The starting design is a 64-residue helical minibinder that lays its second and third helices across a mostly helical face of the target, a DUF4376 domain-containing protein from Enterobacteriaceae. All structures and binding effects here are inferred by computation, not observed in the lab.

Target sequence: MTKTYLHAGISHSDTSEEYMTELGIDTDTRAAIMSQIDFEIAQDAVSAKKLRDAAVAAIKVTVSGKVFDGDEVAQGRMARAVAAAESATITTYQWKLADNSIAAVSLDELKQALALAFQAQSELWV

Starting binder: MSIEEKAEEFFEKYGDELKKNPEKLEVFVNAVIKFIREEGMTDEEEILKFLRATLKEYLEFIKQ

This is the structural model for those sequences.
């Protein structure tokens, strides 16, 4: 979003020194305006991050008709389960789905759910 | 070893494979799982932090 400032009751967006000097804005006043614009840009970044974090927390993914939680905590749990599977010779897991029901899921289903969760998160960060 | 150091080691080990398959997120997932297994990471919070760090770095890595 383009940042603006008021001068003599009029909104402006051009912050070049030449433009602001032509308006009669002195160096100290320009510095103050630029400082406020910088702060507003930083606040927009904070707000965008909060919205992105909330969207990540709400990620759900569907594999074989089963809806999995796909937030960062769920991703960690899926990764842990998949990584441990070889040593434990476990081929199915009892897994709590997004609606809190318990289903038997395969290792491949957990891998697919993890991949879809990563994809959803990457789309929110790009 | 810190999470940042683990992430660096991950990309040292798997970076070439990831570059050859930049749009194949499955390759990234398999590499992450293999690294977690090899390092013996079993703590959920440690794994979560590792996943967050590597996914963020991976997205920057493939944009190049």
């Amino acid at each position: 979003m383009t940042k603006t400032y008021l001068h003599a009751g009029i909104s402006h967006s051009d912050t070049s020194e030449e433009y602001m000097t032509e308006l009669g804005i002195d160096t100290d006043t320009r510095a103050a305006i630029m400082s406020q614009i910088d702060f507003e840009i930083a606040q927009d970044a904070v707000s965008a991050k909060k919205l992105r974090d909330a969207a990540v927390a709400a990620i759900k993914v569907t594999v074989s008709g089963k809806v999995f939680d796909g937030d960062e905590v769920a991703q960690g749990r899926m990764a842990r389960a998949v990584a441990a599977a070889e040593s434990a010779t476990i081929t199915t897991y009892q897994w709590k789905l997004a609606d809190n029901s318990i289903a038997a899921v395969s290792l491949d289903e957990l891998k697919q759910a993890l991949a879809l969760a990563f994809q959803a998160q990457s789309e929110l960060w790009v | 070893m810190s999470i940042e150091e683990k992430a660096e080691e991950f990309f040292e080990k798997y970076g070439d494979e990831l570059k050859k398959n930049p749009e194949k997120l499955e390759v990234f997932v398999n590499a992450v799982i293999k690294f977690i297994r090899e390092e013996g990471m079993t703590d959920e919070e440690e794994i979560l932090k590792f996943l967050r760090a590597t996914l963020k770095e991976y997205l920057e890595f493939i944009k190049q």

On binder helix 2, Leu25, Phe28 and Val29 gather around target Phe118, while Ile33, Ile36 and Arg37 meet target Ala83. On helix 3, Glu44 pairs with target Arg77 and Arg80, Arg52 pairs with target Glu72, and Leu55, Lys56 and Leu59 rest against target Trp125. Each mutant is built on, and compared with, the best design so far, which I'll call the reference.

As a result of Ile33Met, much of the predicted affinity is lost. Ile33 on helix 2 fits against target Val82, Ala83 and Leu114, and with methionine the binder has no reliable placement. Both residues are hydrophobic, so the patch probably cares about shape, preferring a compact, branched side chain.

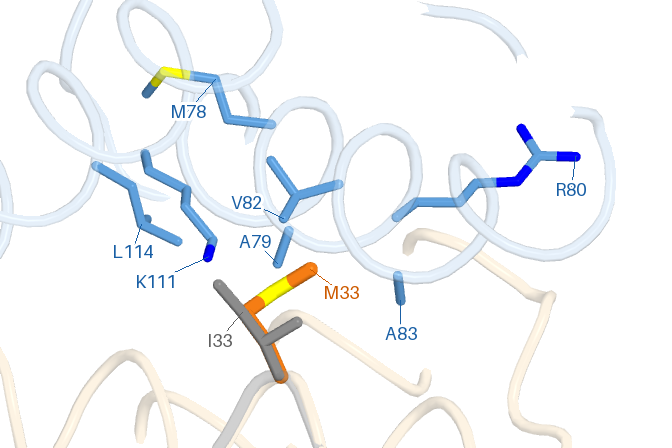
Ile33Met overlaid on the reference pose, with the old side chain gray, the new one orange and target residues, including Val82, Ala83 and Leu114, blue. Only one of the repeated predictions is pictured each time, with dashes for its possible hydrogen bonds; the description keeps to bonds found in a majority of the models.

The Ile36Leu/Arg52Lys mutant is predicted to bind far less tightly than the reference. Ile36 covers target Ala83 and Arg52 makes the salt bridge to target Glu72. Both swaps look conservative, yet no trustworthy complex emerges, and this mutant alone cannot tell us which matters.

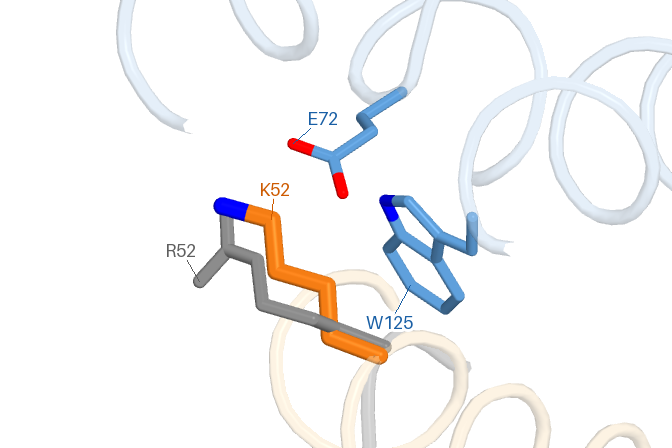
Arg52Lys overlaid on the reference pose, beside target Glu72 and Trp125.

Leu25Glu/Ile47Leu behaves in the model as a severely compromised binder. In the reference, Leu25 touches target Phe118 and Gln119, and Ile47 on helix 3 touches target Gly76 and Arg80. The mutant's position is uncertain. Burying a carboxylate beside a phenyl ring is usually costly, though the altered branching at 47 may contribute too.

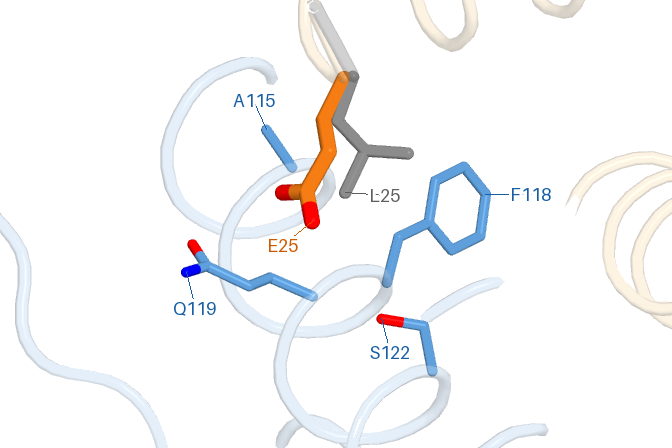
Leu25Glu overlaid on the reference pose, near target Phe118 and Gln119.

Predicted binding after Arg52Lys alone deteriorates sharply. Lysine keeps the positive charge that pairs with target Glu72, but the binder no longer docks convincingly. I infer that arginine's longer reach or its broad, hydrogen-bonding guanidinium group matters. This edit would suffice to explain the earlier double mutant, although that doesn't clear Ile36Leu.

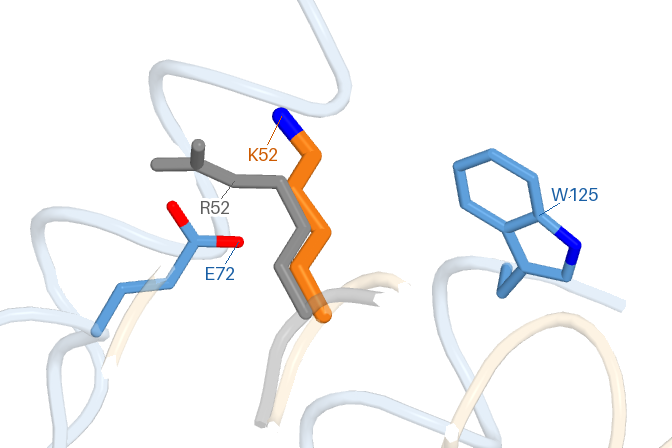
Arg52Lys with target Glu72 and Trp125.

Binding after Arg37Phe/Thr54Ser is predicted to be stronger. Arg37 on helix 2 hydrogen-bonds to the backbone of target Val82 and Ala83 and forms a salt bridge with target Glu86. Phenylalanine gives those up and lies against target Glu86 and Ser87, while position 54 on helix 3 makes no lasting contact either way. Target Phe118 also gains binder Val32 as a neighbor and loses Leu51. A flat ring may cover this surface at a lower desolvation cost, but the credit can't be divided between the edits. Both go into the new reference.

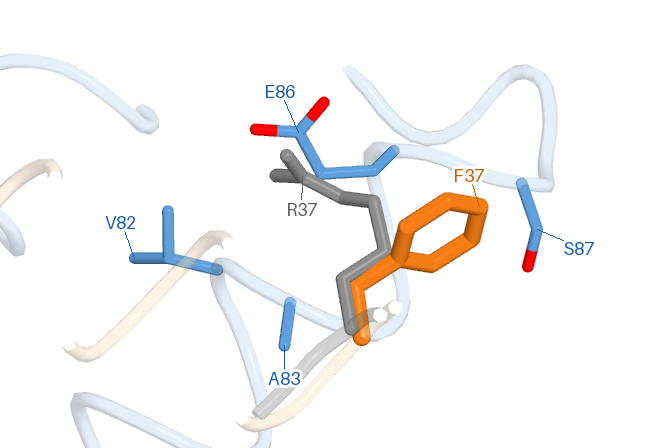
Arg37Phe with target Val82, Ala83, Glu86 and Ser87.

With Arg52Val, predicted affinity drops steeply. In this reference, Arg52 both pairs with target Glu72 and leans on target Trp125. A short, uncharged valine is unlikely to do either job, which may be why no dependable pose is found.

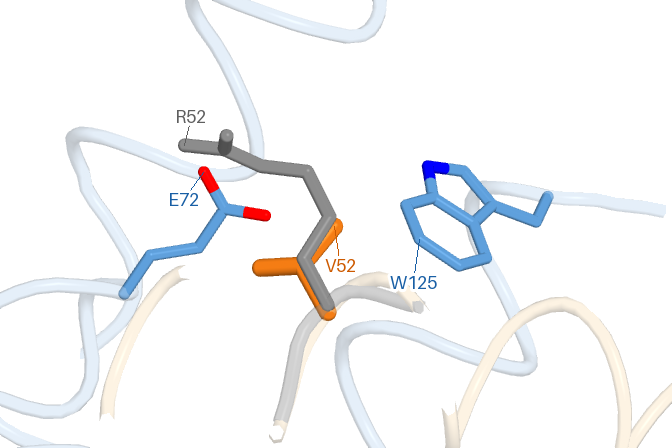
Arg52Val overlaid on the reference pose, with target Glu72 and Trp125.

The Leu59Lys mutant is expected to bind less tightly than the reference. Leu59, near the end of helix 3, packs against target Ser122 and Trp125, whereas lysine makes a hydrogen bond to the Ser122 backbone. Binder Leu51 also replaces Val32 at target Phe118. The new hydrogen bond apparently doesn't repay the lost nonpolar contact with the tryptophan.

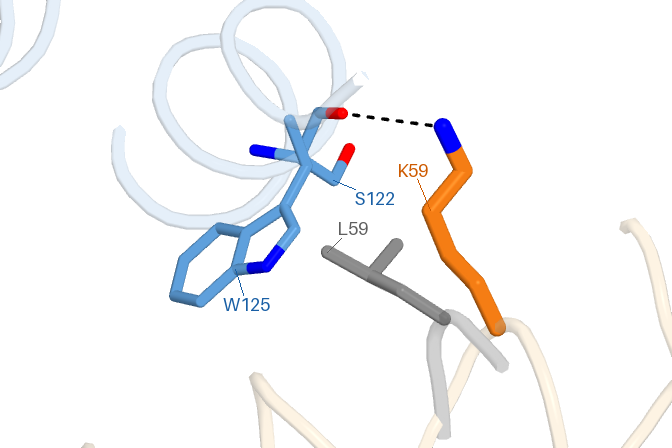
Leu59Lys beside target Ser122 and Trp125.

Phe37Leu/Lys56Met is modelled as a much poorer binder. Leu37 only grazes target Ala83 and Ser87, where the ring covered Glu86 and Ser87, while Met56 keeps lysine's contact with target Trp125. Nearby, Ile36 leaves target Ala83, and Ile33 trades target Lys111 for Ala79. The contacts point toward looser seating of helix 2, but neither edit is tested alone.

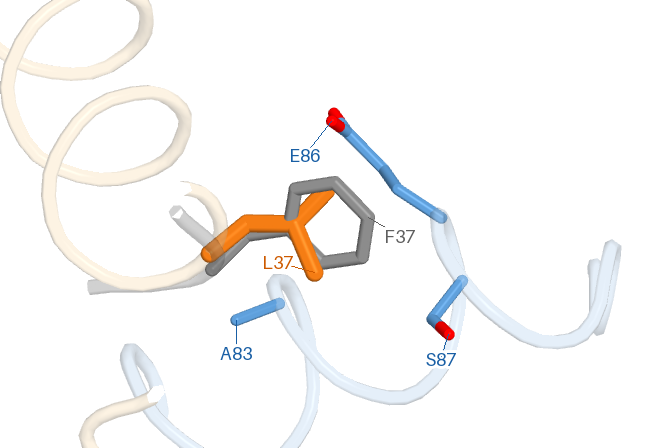
Phe37Leu with target Ala83, Glu86 and Ser87.

Computed binding after Arg52Tyr/Leu55Trp deteriorates badly, leaving no credible arrangement of the complex. Tyrosine cannot make the salt bridge to target Glu72, and tryptophan may be too big for the space Leu55 fills among target Phe118, Gln121 and Trp125. Either could be responsible.

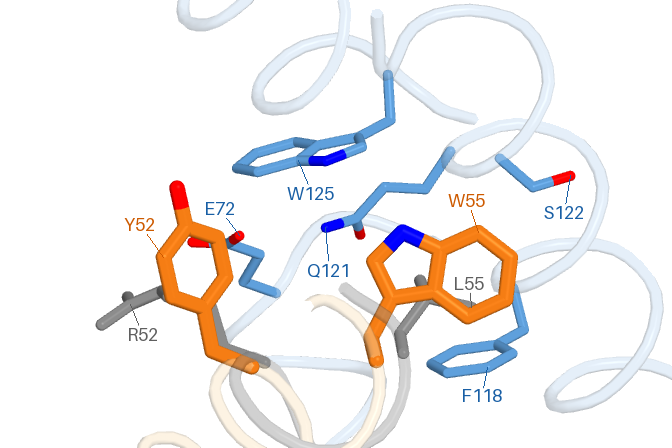
Arg52Tyr/Leu55Trp with target Glu72, Phe118, Gln121 and Trp125.

Binding after Leu59Phe is predicted to be far weaker. You might expect a ring to improve on leucine's contact with target Ser122 and Trp125, but the binder can't be placed with confidence. Taken with the lysine result, this suggests that the site wants both nonpolar character and something like leucine's shape.

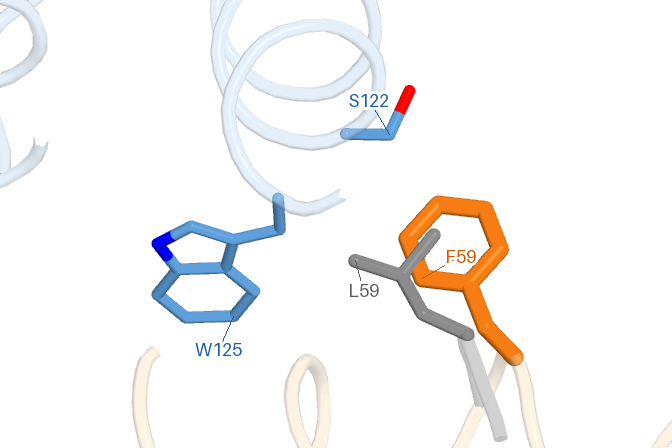
Leu59Phe overlaid on the reference pose, next to target Ser122 and Trp125.

As a result of Glu44Lys/Lys56Thr, computed affinity falls a long way, and the binding mode becomes unclear. The first edit puts a positive charge where glutamate faced target Arg77 and Arg80, and the second shortens a side chain lying on target Trp125. Repulsion is the obvious suspect, though it isn't isolated here.

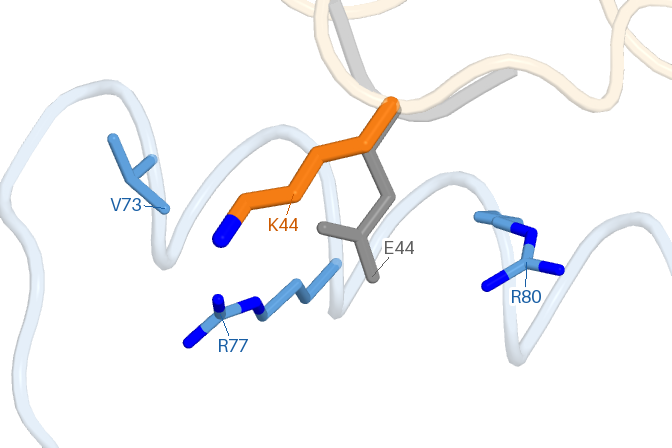
Glu44Lys overlaid on the reference pose, near target Val73, Arg77 and Arg80.

The Leu25Gln mutant binds far less tightly than the reference in the prediction. Glutamine still touches target Gln119 but loses Phe118. Binder Val32 also comes off that ring, and Ile33 comes off target Lys111. Even without a charge, a polar group at 25 seems to unsettle the hydrophobic cluster.

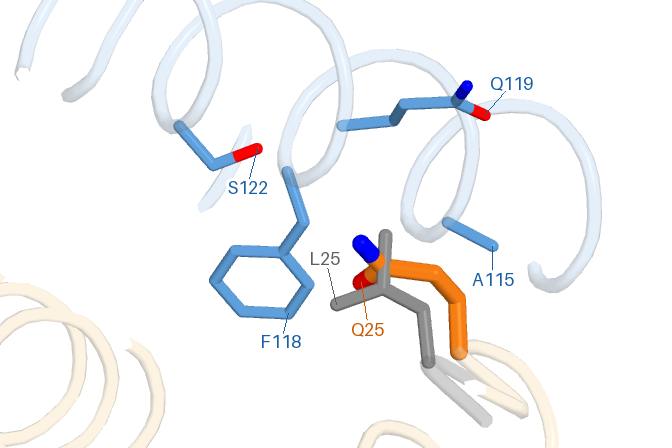
Leu25Gln with target Ala115, Phe118, Gln119 and Ser122.

Leu51Met/Leu55Gly comes out as a heavily compromised binder in the model. Met51 keeps leucine's contact with target Gln75 and adds Ala79, but Gly55 hardly reaches target Phe118 and Trp125 and loses Gln121. Binder Val32, Ile33 and Glu44 also lose packing against target Phe118, Lys111 and Arg77, respectively. Glycine leaves a cavity and tends to destabilize helices, making it the likelier, though unproven, cause.

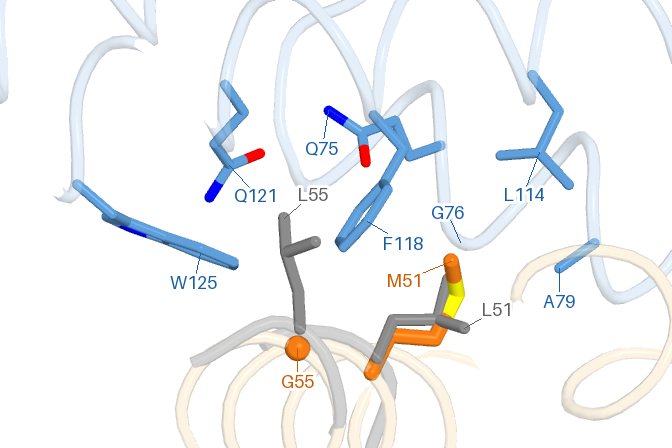
Leu51Met/Leu55Gly with target Gln75, Ala79, Phe118 and Trp125.

Modelled binding after Ile33Phe/Arg52Glu worsens greatly. With no secure pose, I can only reason from the old contacts. A ring may crowd the spot Ile33 occupies against target Val82, Ala83 and Lys111, and glutamate at 52 would face the like charge of target Glu72.

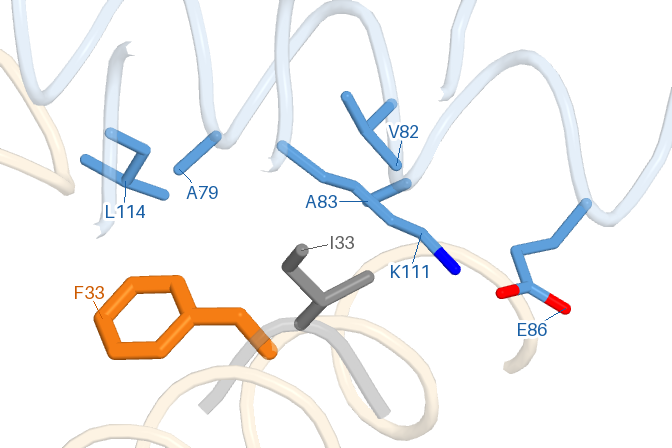
Ile33Phe overlaid on the reference pose, among target Val82, Ala83, Lys111 and Leu114.

Binding after Phe37Lys is computed to be much weaker. The ring that lay on target Glu86 and Ser87 is gone, and the docking becomes unreliable even though lysine could in principle pair with Glu86. Arginine did form that pair in the starting design, so the trouble may be lysine's lack of a broad, flat group more than its charge.

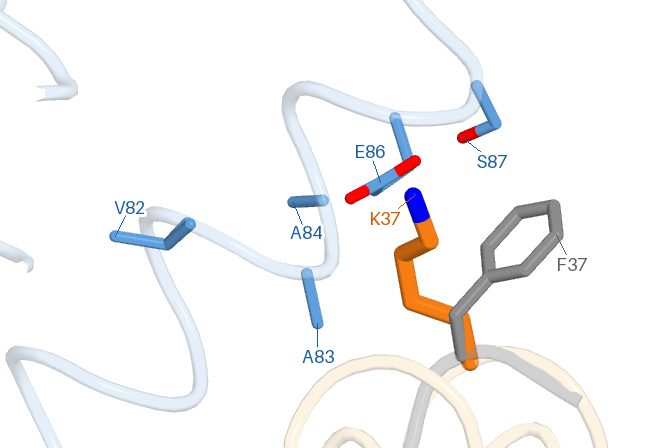
Phe37Lys overlaid on the reference pose, with target Ala83, Glu86 and Ser87.

With Phe37Lys/Leu51Phe, a great deal of predicted affinity is again lost. Leu51 sits against target Gln75 in the reference, but the mutant's pose is too doubtful to show what a ring does there. Since Phe37Lys is damaging by itself, all we learn is that Leu51Phe doesn't rescue it.

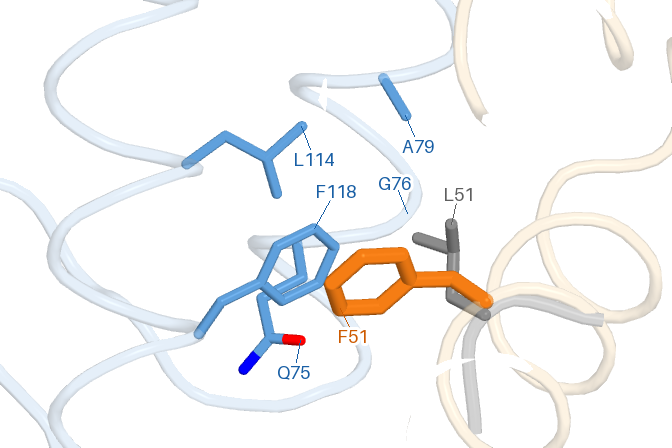
Leu51Phe overlaid on the reference pose, near target Gln75, Ala79 and Phe118.

The Glu9Lys mutant is predicted to bind more tightly than the reference. Position 9 is on helix 1, and neither side chain has a persistent contact with the target, so the contacts don't explain the gain. An effect on overall charge or on the binder's own fold is possible. Lys9 joins Phe37 and Ser54 in the reference.

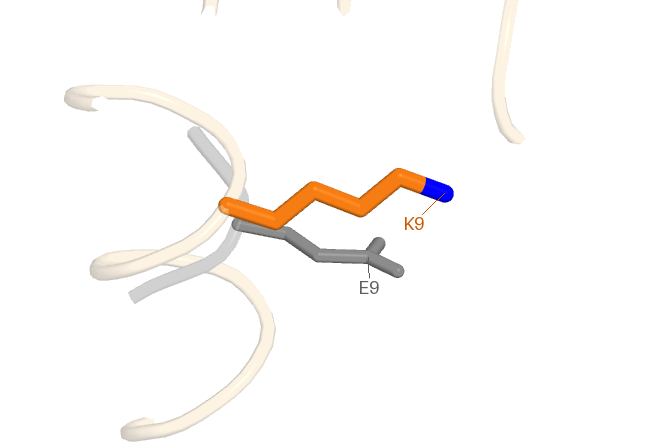
Glu9Lys, with no target residue close enough to draw.

Glu23Lys behaves as a far poorer binder in the prediction, with no well-defined complex. This loop residue has no steady contact with the target to lose, so again the interface offers no explanation. Evidently the same charge reversal can have opposite effects at different positions.

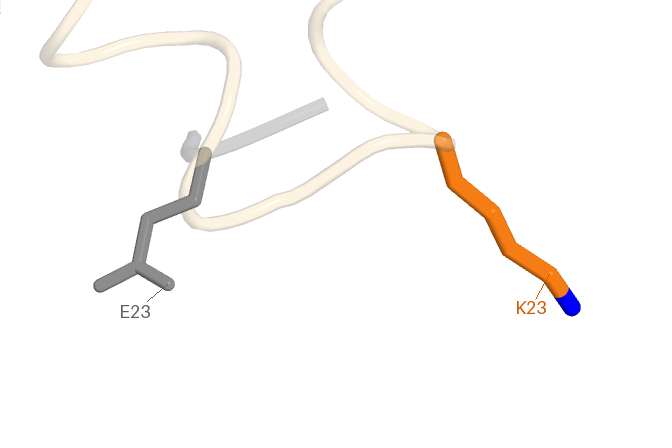
Glu23Lys overlaid on the reference pose, with no target residue close enough to draw.

Predicted binding after Leu25Met improves. In the current reference, Leu25 touches only target Gln119. Methionine instead reaches target Ala115 and Phe118, and binder Leu51 regains its contact with Phe118. A flexible, nonpolar chain plausibly settles beside the ring in a way that glutamine and glutamate do not. This edit is kept.

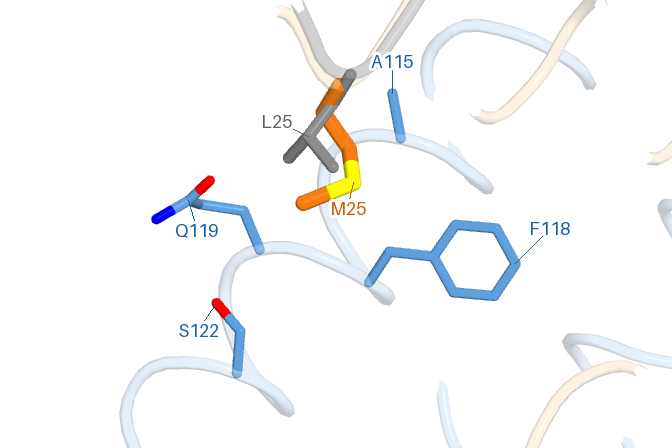
Leu25Met with target Ala115, Phe118, Gln119 and Ser122.

The best design overall is Glu9Lys/Leu25Met/Arg37Phe/Thr54Ser. It is predicted to bind far better than the start, and its interface is modelled with confidence.

Final binder: MSIEEKAEKFFEKYGDELKKNPEKMEVFVNAVIKFIFEEGMTDEEEILKFLRASLKEYLEFIKQ

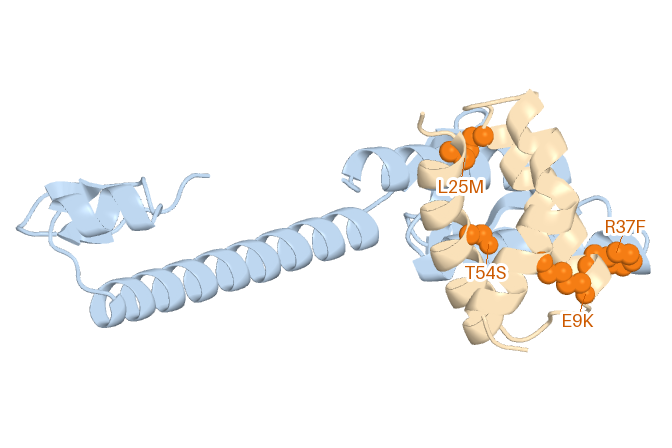
The whole final complex, with the target pale blue, the binder pale orange and the side chains that differ from the start as orange spheres.

If you're designing against this face, the predictions favor well-fitted nonpolar cover for its aromatic residues. Surround target Phe118 with binder Met25, Phe28, Val29 and Leu51, let Leu55 span target Phe118 and Trp125, and keep Leu59 and the aliphatic stem of Lys56 against Trp125. Along helix 2, they favor branched Ile33, with Ile36 beside it at target Ala83, and a phenyl ring at 37 over target Glu86 and Ser87.

For charges, the favored designs keep arginine specifically at 52, opposite target Glu72, and glutamate at 44, opposite target Arg77. Away from the interface, the predictions prefer lysine at 9 and glutamate at 23. They argue against polar residues at 25, lysine or phenylalanine at 59, methionine at 33 and lysine at 37. Treat conservative swaps with caution too, since matching charge or hydrophobicity without matching shape is often not enough to preserve predicted binding here.